The target is an HTH arsR-type domain-containing protein from Bacteroidota, possibly just one domain of it.

Target sequence: MEVEKGKTAKYLREKLGGIPGQAKEQLKEFNQQKKKITEALKEEELTVKQLAEKLEMPSHEVMYYLSSLVKYGQVLVGDIDDMDEYYTYKLNK

Starting antibody Fv, with heavy and light chains each numbered sequentially: VH: QVQLVQSGAEVKKPGASVKVSCKASGYTDDDYEIHWVRQAPGQGLEWMGRIYFGLGLTKYAPRLQDRVTMTRDTSTSTVYMELSSLRSEDTAVYYCARIVDPASYYWGQGTTVTVSS VL: DVVMTQSPLSLPVTLGQPASISCKSSQSLLKSNGRNYLNWFQQRPGQSPRRLIYEASKRGSGVPDRFSGSGSGTDFTLKISRVEAEDVGVYYCMQVRQAPHTFGQGTRLEIK

Backbone model:
């Protein structure tokens, strides 16, 4: 299934919907993907592009998982360079 | 190729609010900033603030921070700039702008907002 | 706020001749990473601005070689080696070293 660029929320709603048993398995998978991101961030602060490359995960999925991790306080938004305009992300210690 | 398309011209009375939209196309993810810059008639450019599309994080110019709100809608790839308590000195062309890479900086076509009694 | 001061504010130039625009900032735009956080924009009559130079001296994509930027810290210069008719417009420097980002007053370039 092709995912429309910049429509991360729509893509993931479709991916995560379903009957109760499927929702439970999808949540487990969701949490496993978030763990890959937090593990990568244990070593260094990384941008979305760096996480995507390191984890071989599409940038829009990285953003989706980072949004949850930032919302619930596991990850902090790091610095931005105003010339390049990319944020880094880091674990909340 | 990145394009930024803004909503049409607005005429407002003092004290009202205006909400200008900027729709982005030609990108692969939500990891980017959108800036808003305005230009009063016959005058220079004024930076109003920025919004990080991925998380909706904002930074506003202190002179405007009590009146400006920037939001985004990820499902439509659109950012919004709302300016409240309009005054005649808010009459301007409002631009959105984005860096795609260090060498590429794109501007929307501009939205004229006229505030008159 | 970082104040950006351009000179001259009005610049009449003969076609084919060089032009030079000065931009001075009230604070250094140089970070410890060696980069100057200064942009130059061109705004042709009736058009949106266009970035010509970033990082004080680097030309943006599609910007002709006749445009060059130089300077560091607080003093910056935009040069046009040979002015063409299409160069008519207003030129702005902009600092992005810190928020709020700020522009110079603009320099209006005209063909005399």
């Amino acid at each position: 299934m092709e995912v429309e660029k910049g429509k991360t929320a729509k893509y993931l709603r479709e991916k995560l919907g379903g009957i109760p048993g499927q929702a439970k398995e999808q949540l487990k998978e969701f949490n496993q993907q978030k763990k890959k991101i937090t593990e990568a961030l244990k070593e260094e602060e990384l941008t979305v592009k760096q996480l995507a490359e390191k984890l071989e995960m599409p940038s829009h999925e990285v953003m989706y998982y980072l949004s949850s991790l930032v919302k619930y306080g596991q990850v902090l938004v790091g610095d931005i360079d105003d010339m390049d305009e990319y944020y880094t992300y880091k674990l909340n210690k | 190729q990145v394009q930024l398309v803004q909503s049409g011209a607005e005429v407002k009375k003092p004290g009202a609010s205006v909400k200008v939209s900027c729709k982005a196309s030609g990108y692969t993810d939500d990891d980017y900033e959108i800036h808003w810059v305005r230009q009063a008639p016959g005058q220079g450019l004024e930076w109003m603030g920025r919004i990080y599309f991925g998380l909706g994080l904002t930074k506003y110019a202190p002179r405007l921070q009590d009146r400006v709100t920037m939001t985004r809608d990820t499902s439509t790839s659109t950012v919004y700039m709302e300016l409240s308590s309009l005054r005649s000195e808010d009459t301007a062309v409002y631009y959105c702008a984005r860096i795609v890479d260090p060498a590429s900086y794109y501007w929307g076509q501009g939205t004229t907002v006229t505030v008159s009694s | 706020d970082v104040v950006m001061t351009q000179s001259p504010l009005s610049l009449p130039v003969t076609l084919g001749q060089p032009a030079s625009i000065s931009c001075k900032s009230s604070q250094s735009l140089l970070k410890s990473n060696g980069r100057n956080y200064l942009n130059w924009f061109q705004q042709r009559p009736g058009q949106s601005p266009r970035r010509l130079i970033y990082e004080a001296s680097k030309r943006g994509s599609g910007v002709p070689d006749r445009f060059s930027g130089s300077g560091s810290g607080t003093d910056f210069t935009l040069k046009i080696s040979r002015v063409e008719a299409e160069d008519v417009g207003v030129y702005y420097c902009m600092q992005v070293r810190q928020a709020p980002h700020t522009f110079g007053q603009g320099t209006r370039l005209e063909i005399k």

All structures and binding effects described here come from computation, not experiment.

Heavy Y52, in CDR-H2, lies against target Y87 and hydrogen-bonds to target Y89. What does heavy Y52→F do?

Result: The substitution is predicted to impair binding. Phenylalanine keeps the contact with target Y87 and adds target M63, but has no hydroxyl to offer target Y89. Hydrogen bonds appear from heavy E33 to target Y87 and from light H101 to target D82, yet apparently do not repay that loss.

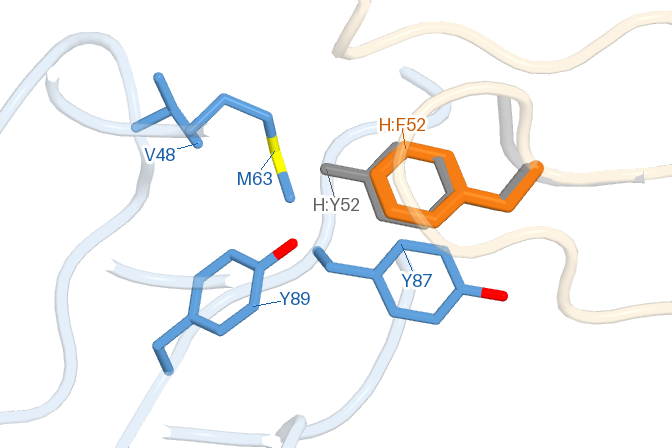
Heavy Y52→F is shown with target V48, M63, Y87 and Y89, with the old side chain gray, the new one orange and target residues blue. In every panel, a dashed line is a polar contact in that particular model; the description keeps to bonds found in a majority of the models.

Light Y37, in CDR-L1, hydrogen-bonds to target D81 and rests against both it and target M83. How does light Y37→R compare with the starting design?

Result: Predicted affinity is lower. Arginine only grazes target M83, D84 and E85, and the binder shifts, gaining some contacts but separating heavy E33 and H35 from target E85. A positive charge near this acidic loop seems a poor exchange for the tyrosine's fit.

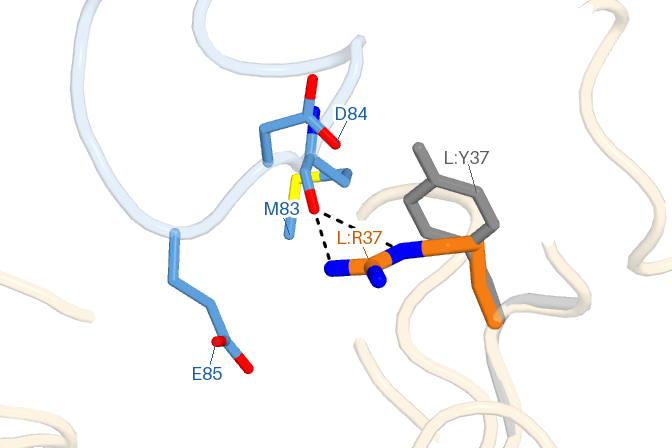
Light Y37→R appears beside target M83, D84 and E85, with the old binder overlaid on the new pose.

Light R35, also in CDR-L1, forms salt bridges with target D81 and D84 and touches target M83. What follows from light R35→Y?

Result: The predicted effect is strongly negative. The mutant cannot be placed reliably on the target, so its contacts are unknown. A neutral tyrosine cannot make either salt bridge, which is a plausible cause.

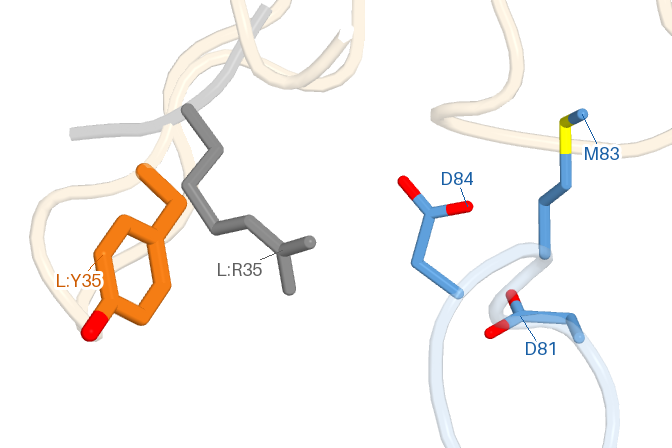
Light R35→Y is drawn with target D81, M83 and D84.

Heavy E33, in CDR-H1, sits against target I80 and E85. Is heavy E33→F expected to help or hurt?

Result: It is expected to help, and this mutant becomes the parent, the design on which further substitutions are made. Phenylalanine retains both contacts and adds target Y87. The ring probably suits the isoleucine and tyrosine surfaces, and removing a negative charge beside target E85 may also relieve repulsion.

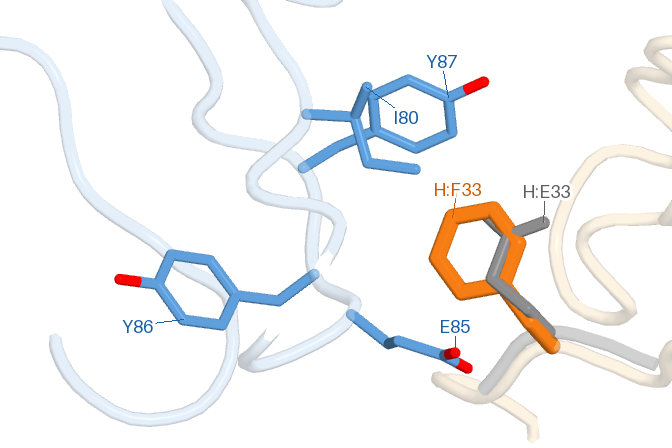
Target I80, E85, Y86 and Y87 are shown around heavy E33→F.

Heavy G54, in CDR-H2, makes only glancing contact with target M63 and S67. What happens with heavy G54→F?

Result: Predicted affinity is higher, so heavy F54 joins heavy F33 in the parent. The ring meets target M63, L66 and S67 on a helix and target Y89 on a strand, likely filling space that glycine leaves empty. Nearby contacts rearrange: heavy D29 leaves target S59 and H60 for M63, which heavy D31 also reaches and heavy L55 releases.

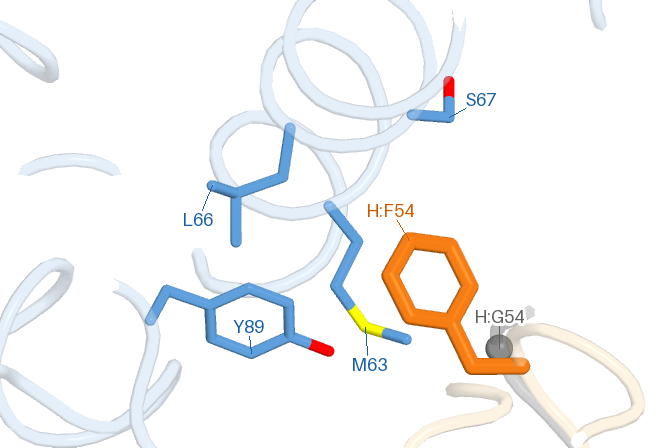
Heavy G54→F is seen with target M63, L66, S67 and Y89.

In this parent, light R35 still pairs with target D81 and D84 and touches target M83. How does light R35→P fare?

Result: The substitution is computed to be unfavorable. Proline merely brushes target M83, and both salt bridges disappear. Light Y37 also loses target D81, and light V96 loses target D82, although other contacts form. As with tyrosine, the missing charge is a likely cause, and proline may reshape the loop as well.

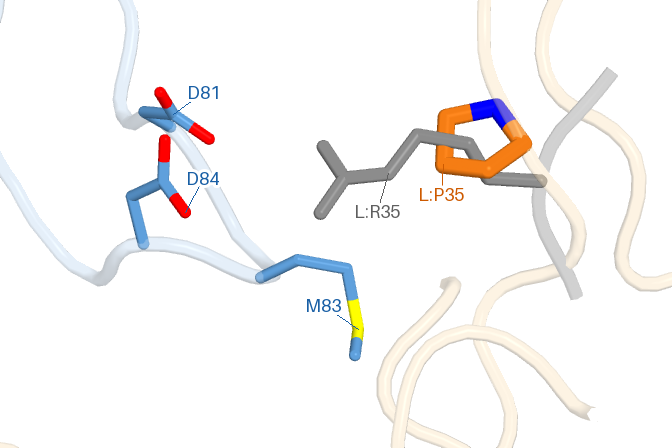
Light R35→P is pictured alongside target D81, M83 and D84.

Heavy Y52 retains its contact with target Y87 and its hydrogen bond to target Y89. What is the effect of heavy Y52→I?

Result: Predicted affinity is far lower than the parent's. Isoleucine touches target I80 and Y87 but makes no bond to target Y89. The pose shifts, bringing heavy D31 and L55 onto target Y87 while heavy F54 loses target L66, among other losses. Hydrophobic character alone does not seem sufficient here.

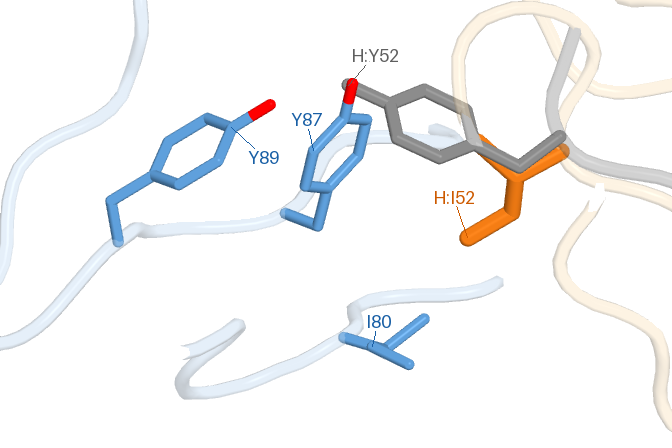
Heavy Y52→I is shown with target I80, Y87 and Y89.

What if heavy Y52→G removes the side chain that meets target Y87 and Y89 altogether?

Result: This is expected to hurt a great deal. Glycine scarcely reaches target Y87, and heavy D29 loses target M63. The penalty probably reflects giving up both the ring's surface and the hydroxyl's hydrogen bond.

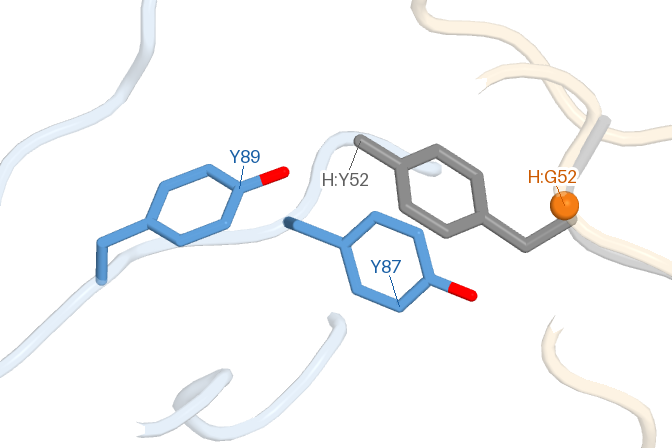
Target Y87 and Y89 are drawn beside heavy Y52→G.

Heavy Y52→D puts a short, acidic side chain in place of the tyrosine that contacts target Y87 and Y89. How does this mutant compare with the parent?

Result: It is computed to be highly unfavorable. Aspartate touches target Y87 without bonding to target Y89, and heavy D29 again loses target M63. It is probably too short to stand in for tyrosine, and partly burying its charge may add a cost.

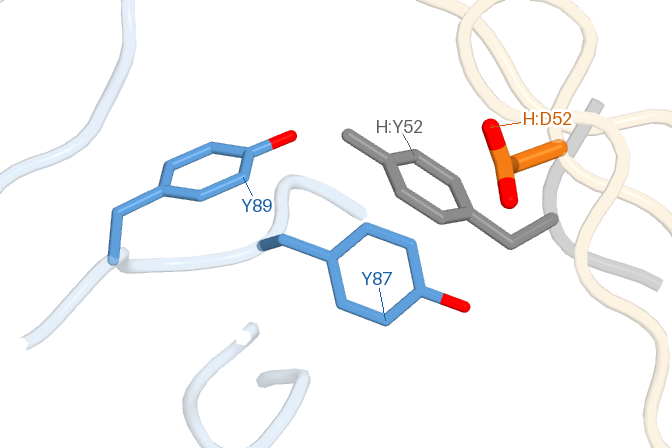
Heavy Y52→D appears with target Y87 and Y89.

Heavy D31, in CDR-H1, contacts target V48, M63 and Y86. What comes of removing its charge with heavy D31→N?

Result: Predicted affinity is about the same, and the parent keeps aspartate. Asparagine stays against target V48 and M63, though not Y86. The two side chains are similar in size, which suggests that the charge itself matters little here.

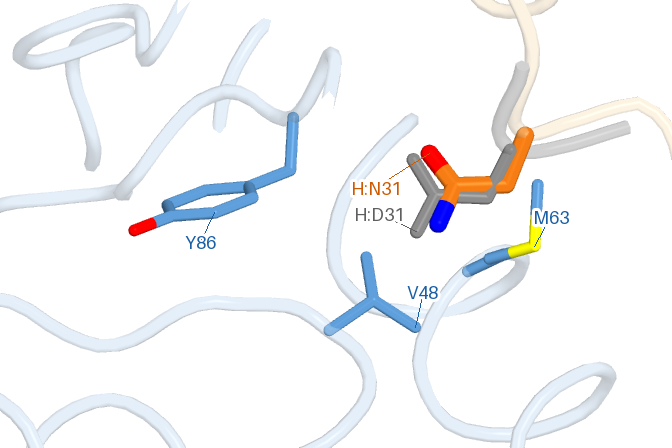
Heavy D31→N is displayed with target V48, M63 and Y86.

Light Y54 is a framework residue that only skims target M83. What does light Y54→L do?

Result: The predicted effect is roughly neutral, and the substitution is not kept. Leucine is just as marginal a partner for target M83, while neighboring light E55 gains contact with that methionine. The position seems too peripheral for this exchange to matter.

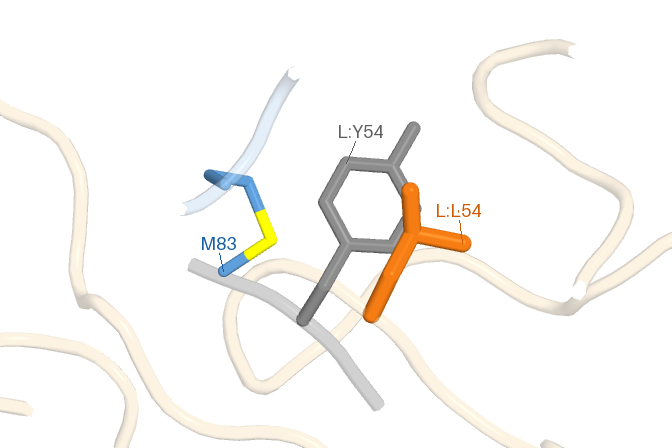
Light Y54→L is shown next to target M83.

Heavy F54 lies against target M63, L66, S67 and Y89. How does the aliphatic replacement heavy F54→I fare?

Result: It is predicted to impair binding severely. Of those partners, isoleucine retains only target M63, and heavy D31 loses target V48. A shorter side chain that branches near the backbone apparently cannot span the helix and strand as the flat ring does.

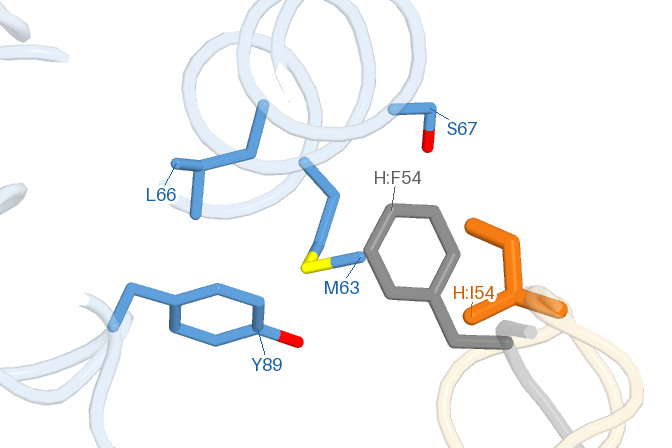
Target M63, L66, S67 and Y89 accompany heavy F54→I.

Heavy F54→W offers a larger ring to the same target residues, M63, L66, S67 and Y89. What is the outcome?

Result: The predicted effect is negative. Tryptophan reaches all the same partners, but adjacent heavy L55 loses its contact with target Y89. The extra bulk may crowd that neighbor, making phenylalanine the closer fit.

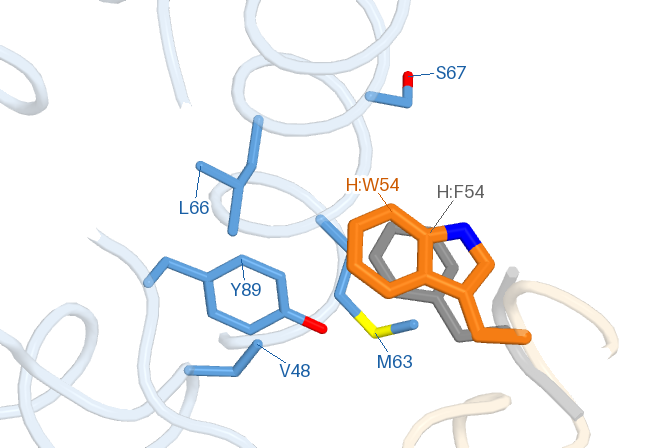
Heavy F54→W is drawn with target V48, M63, L66, S67 and Y89.

Heavy Y52→N places a neutral amide where tyrosine touches target Y87 and bonds to target Y89. What happens to predicted affinity?

Result: It is much lower. Asparagine contacts target Y87 but not Y89. Heavy R50 gains target I80, while heavy D29 loses target M63 and heavy F54 loses target L66. Taken together, the mutants at this position suggest that both ring and hydroxyl matter, since phenylalanine, which keeps the ring, carries the smallest penalty against its own parent.

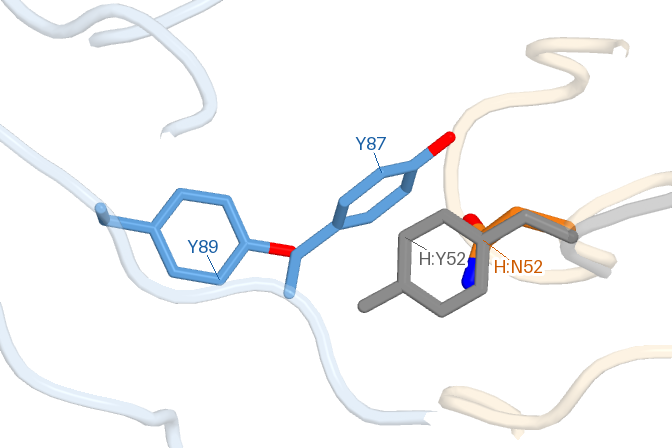
Heavy Y52→N is pictured with target Y87 and Y89.

Heavy P102, in CDR-H3, has no consistent contact with the target. What follows from heavy P102→A?

Result: Binding is predicted to be essentially unchanged, and proline stays. Alanine likewise finds no lasting partner, and the loop does not appear to depend on proline's rigidity.

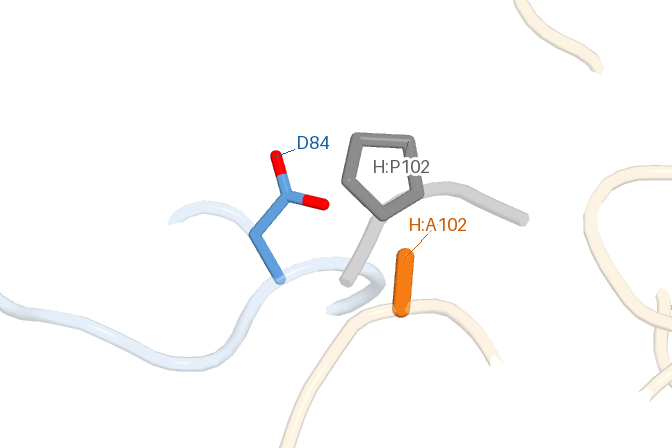
Heavy P102→A is shown together with target D84.

Heavy D31 sits among target V48, M63 and Y86. Is heavy D31→Y expected to help or hurt?

Result: It is expected to hurt greatly. Tyrosine touches the same residues, but heavy D29 loses target M63 and heavy L55 loses target Y89. Because asparagine is tolerated, bulk is a likelier cause than lost charge, though the contacts do not fully explain so large an effect.

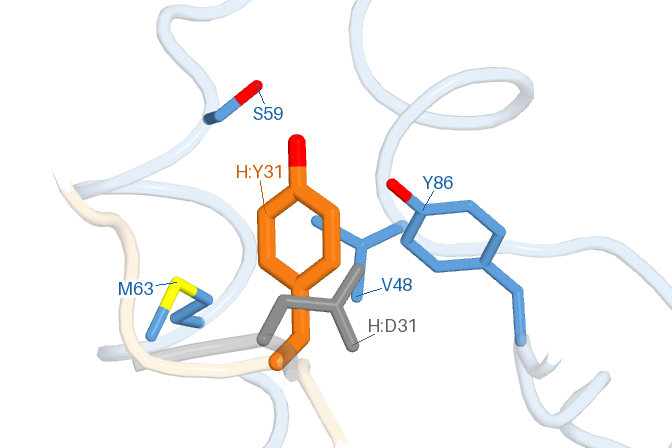
Heavy D31→Y appears with target V48, S59, M63 and Y86.

Heavy I99, in CDR-H3, rests against target E85. What is the effect of heavy I99→Y?

Result: The substitution is computed to be favorable and is carried forward. Tyrosine keeps target E85 and extends to target D84. Its longer, polar-tipped side chain probably covers this acidic stretch better than isoleucine can, although no new hydrogen bond is seen.

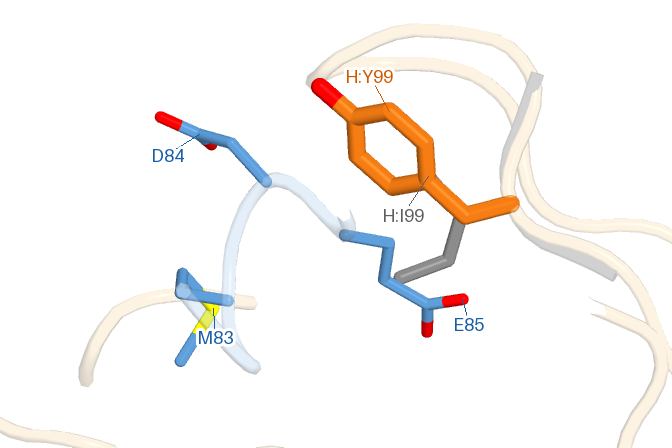
Heavy I99→Y is seen with target M83, D84 and E85.

The best design of the series combines heavy E33→F, G54→F and I99→Y. Its predicted affinity is far higher than that of the starting design, and its interface is modelled with confidence.

Final sequence: VH: QVQLVQSGAEVKKPGASVKVSCKASGYTDDDYFIHWVRQAPGQGLEWMGRIYFFLGLTKYAPRLQDRVTMTRDTSTSTVYMELSSLRSEDTAVYYCARYVDPASYYWGQGTTVTVSS VL: DVVMTQSPLSLPVTLGQPASISCKSSQSLLKSNGRNYLNWFQQRPGQSPRRLIYEASKRGSGVPDRFSGSGSGTDFTLKISRVEAEDVGVYYCMQVRQAPHTFGQGTRLEIK

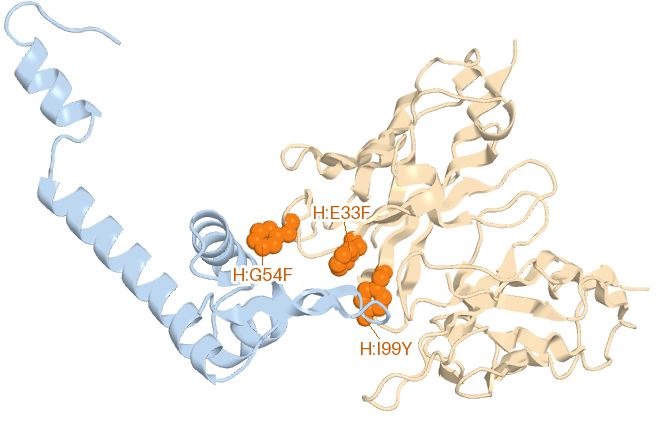
The whole final complex is shown with the target pale blue, the binder pale orange and the side chains that differ from the start as orange spheres.

The predictions favor aromatic side chains of the right size against the target's helix and strands. Phenylalanine at heavy 33 covers target I80 and E85 through Y87, while phenylalanine at heavy 54 spans target M63, L66, S67 and Y89. At heavy 52, tyrosine outranks every replacement tried, probably because it both lies against target Y87 and bonds to target Y89. Heavy L55 and L57 add hydrophobic contact alongside, though neither is varied here.

Along the target's acidic stretch from D81 to E85, the predictions favor well-placed positive charge and tyrosine rings: arginine at light 35 to pair with target D81 and D84, tyrosine at light 37 to bond to target D81, and tyrosine at heavy 99 to cover target D84 and E85. In the model, heavy R50 and light H101 also engage target D82, and heavy H35 bonds to target E85, but their contributions are untested.

The same predictions argue against a smaller side chain at heavy 52, glycine, isoleucine or tryptophan at heavy 54, and glutamate at heavy 33. Heavy 31 is best kept compact, as aspartate or asparagine, while the peripheral substitutions at light 54 and heavy 102 make little difference. Placement appears to count for more than overall charge on this target, since removing the arginine at light 35 and introducing one at light 37 are both expected to hurt.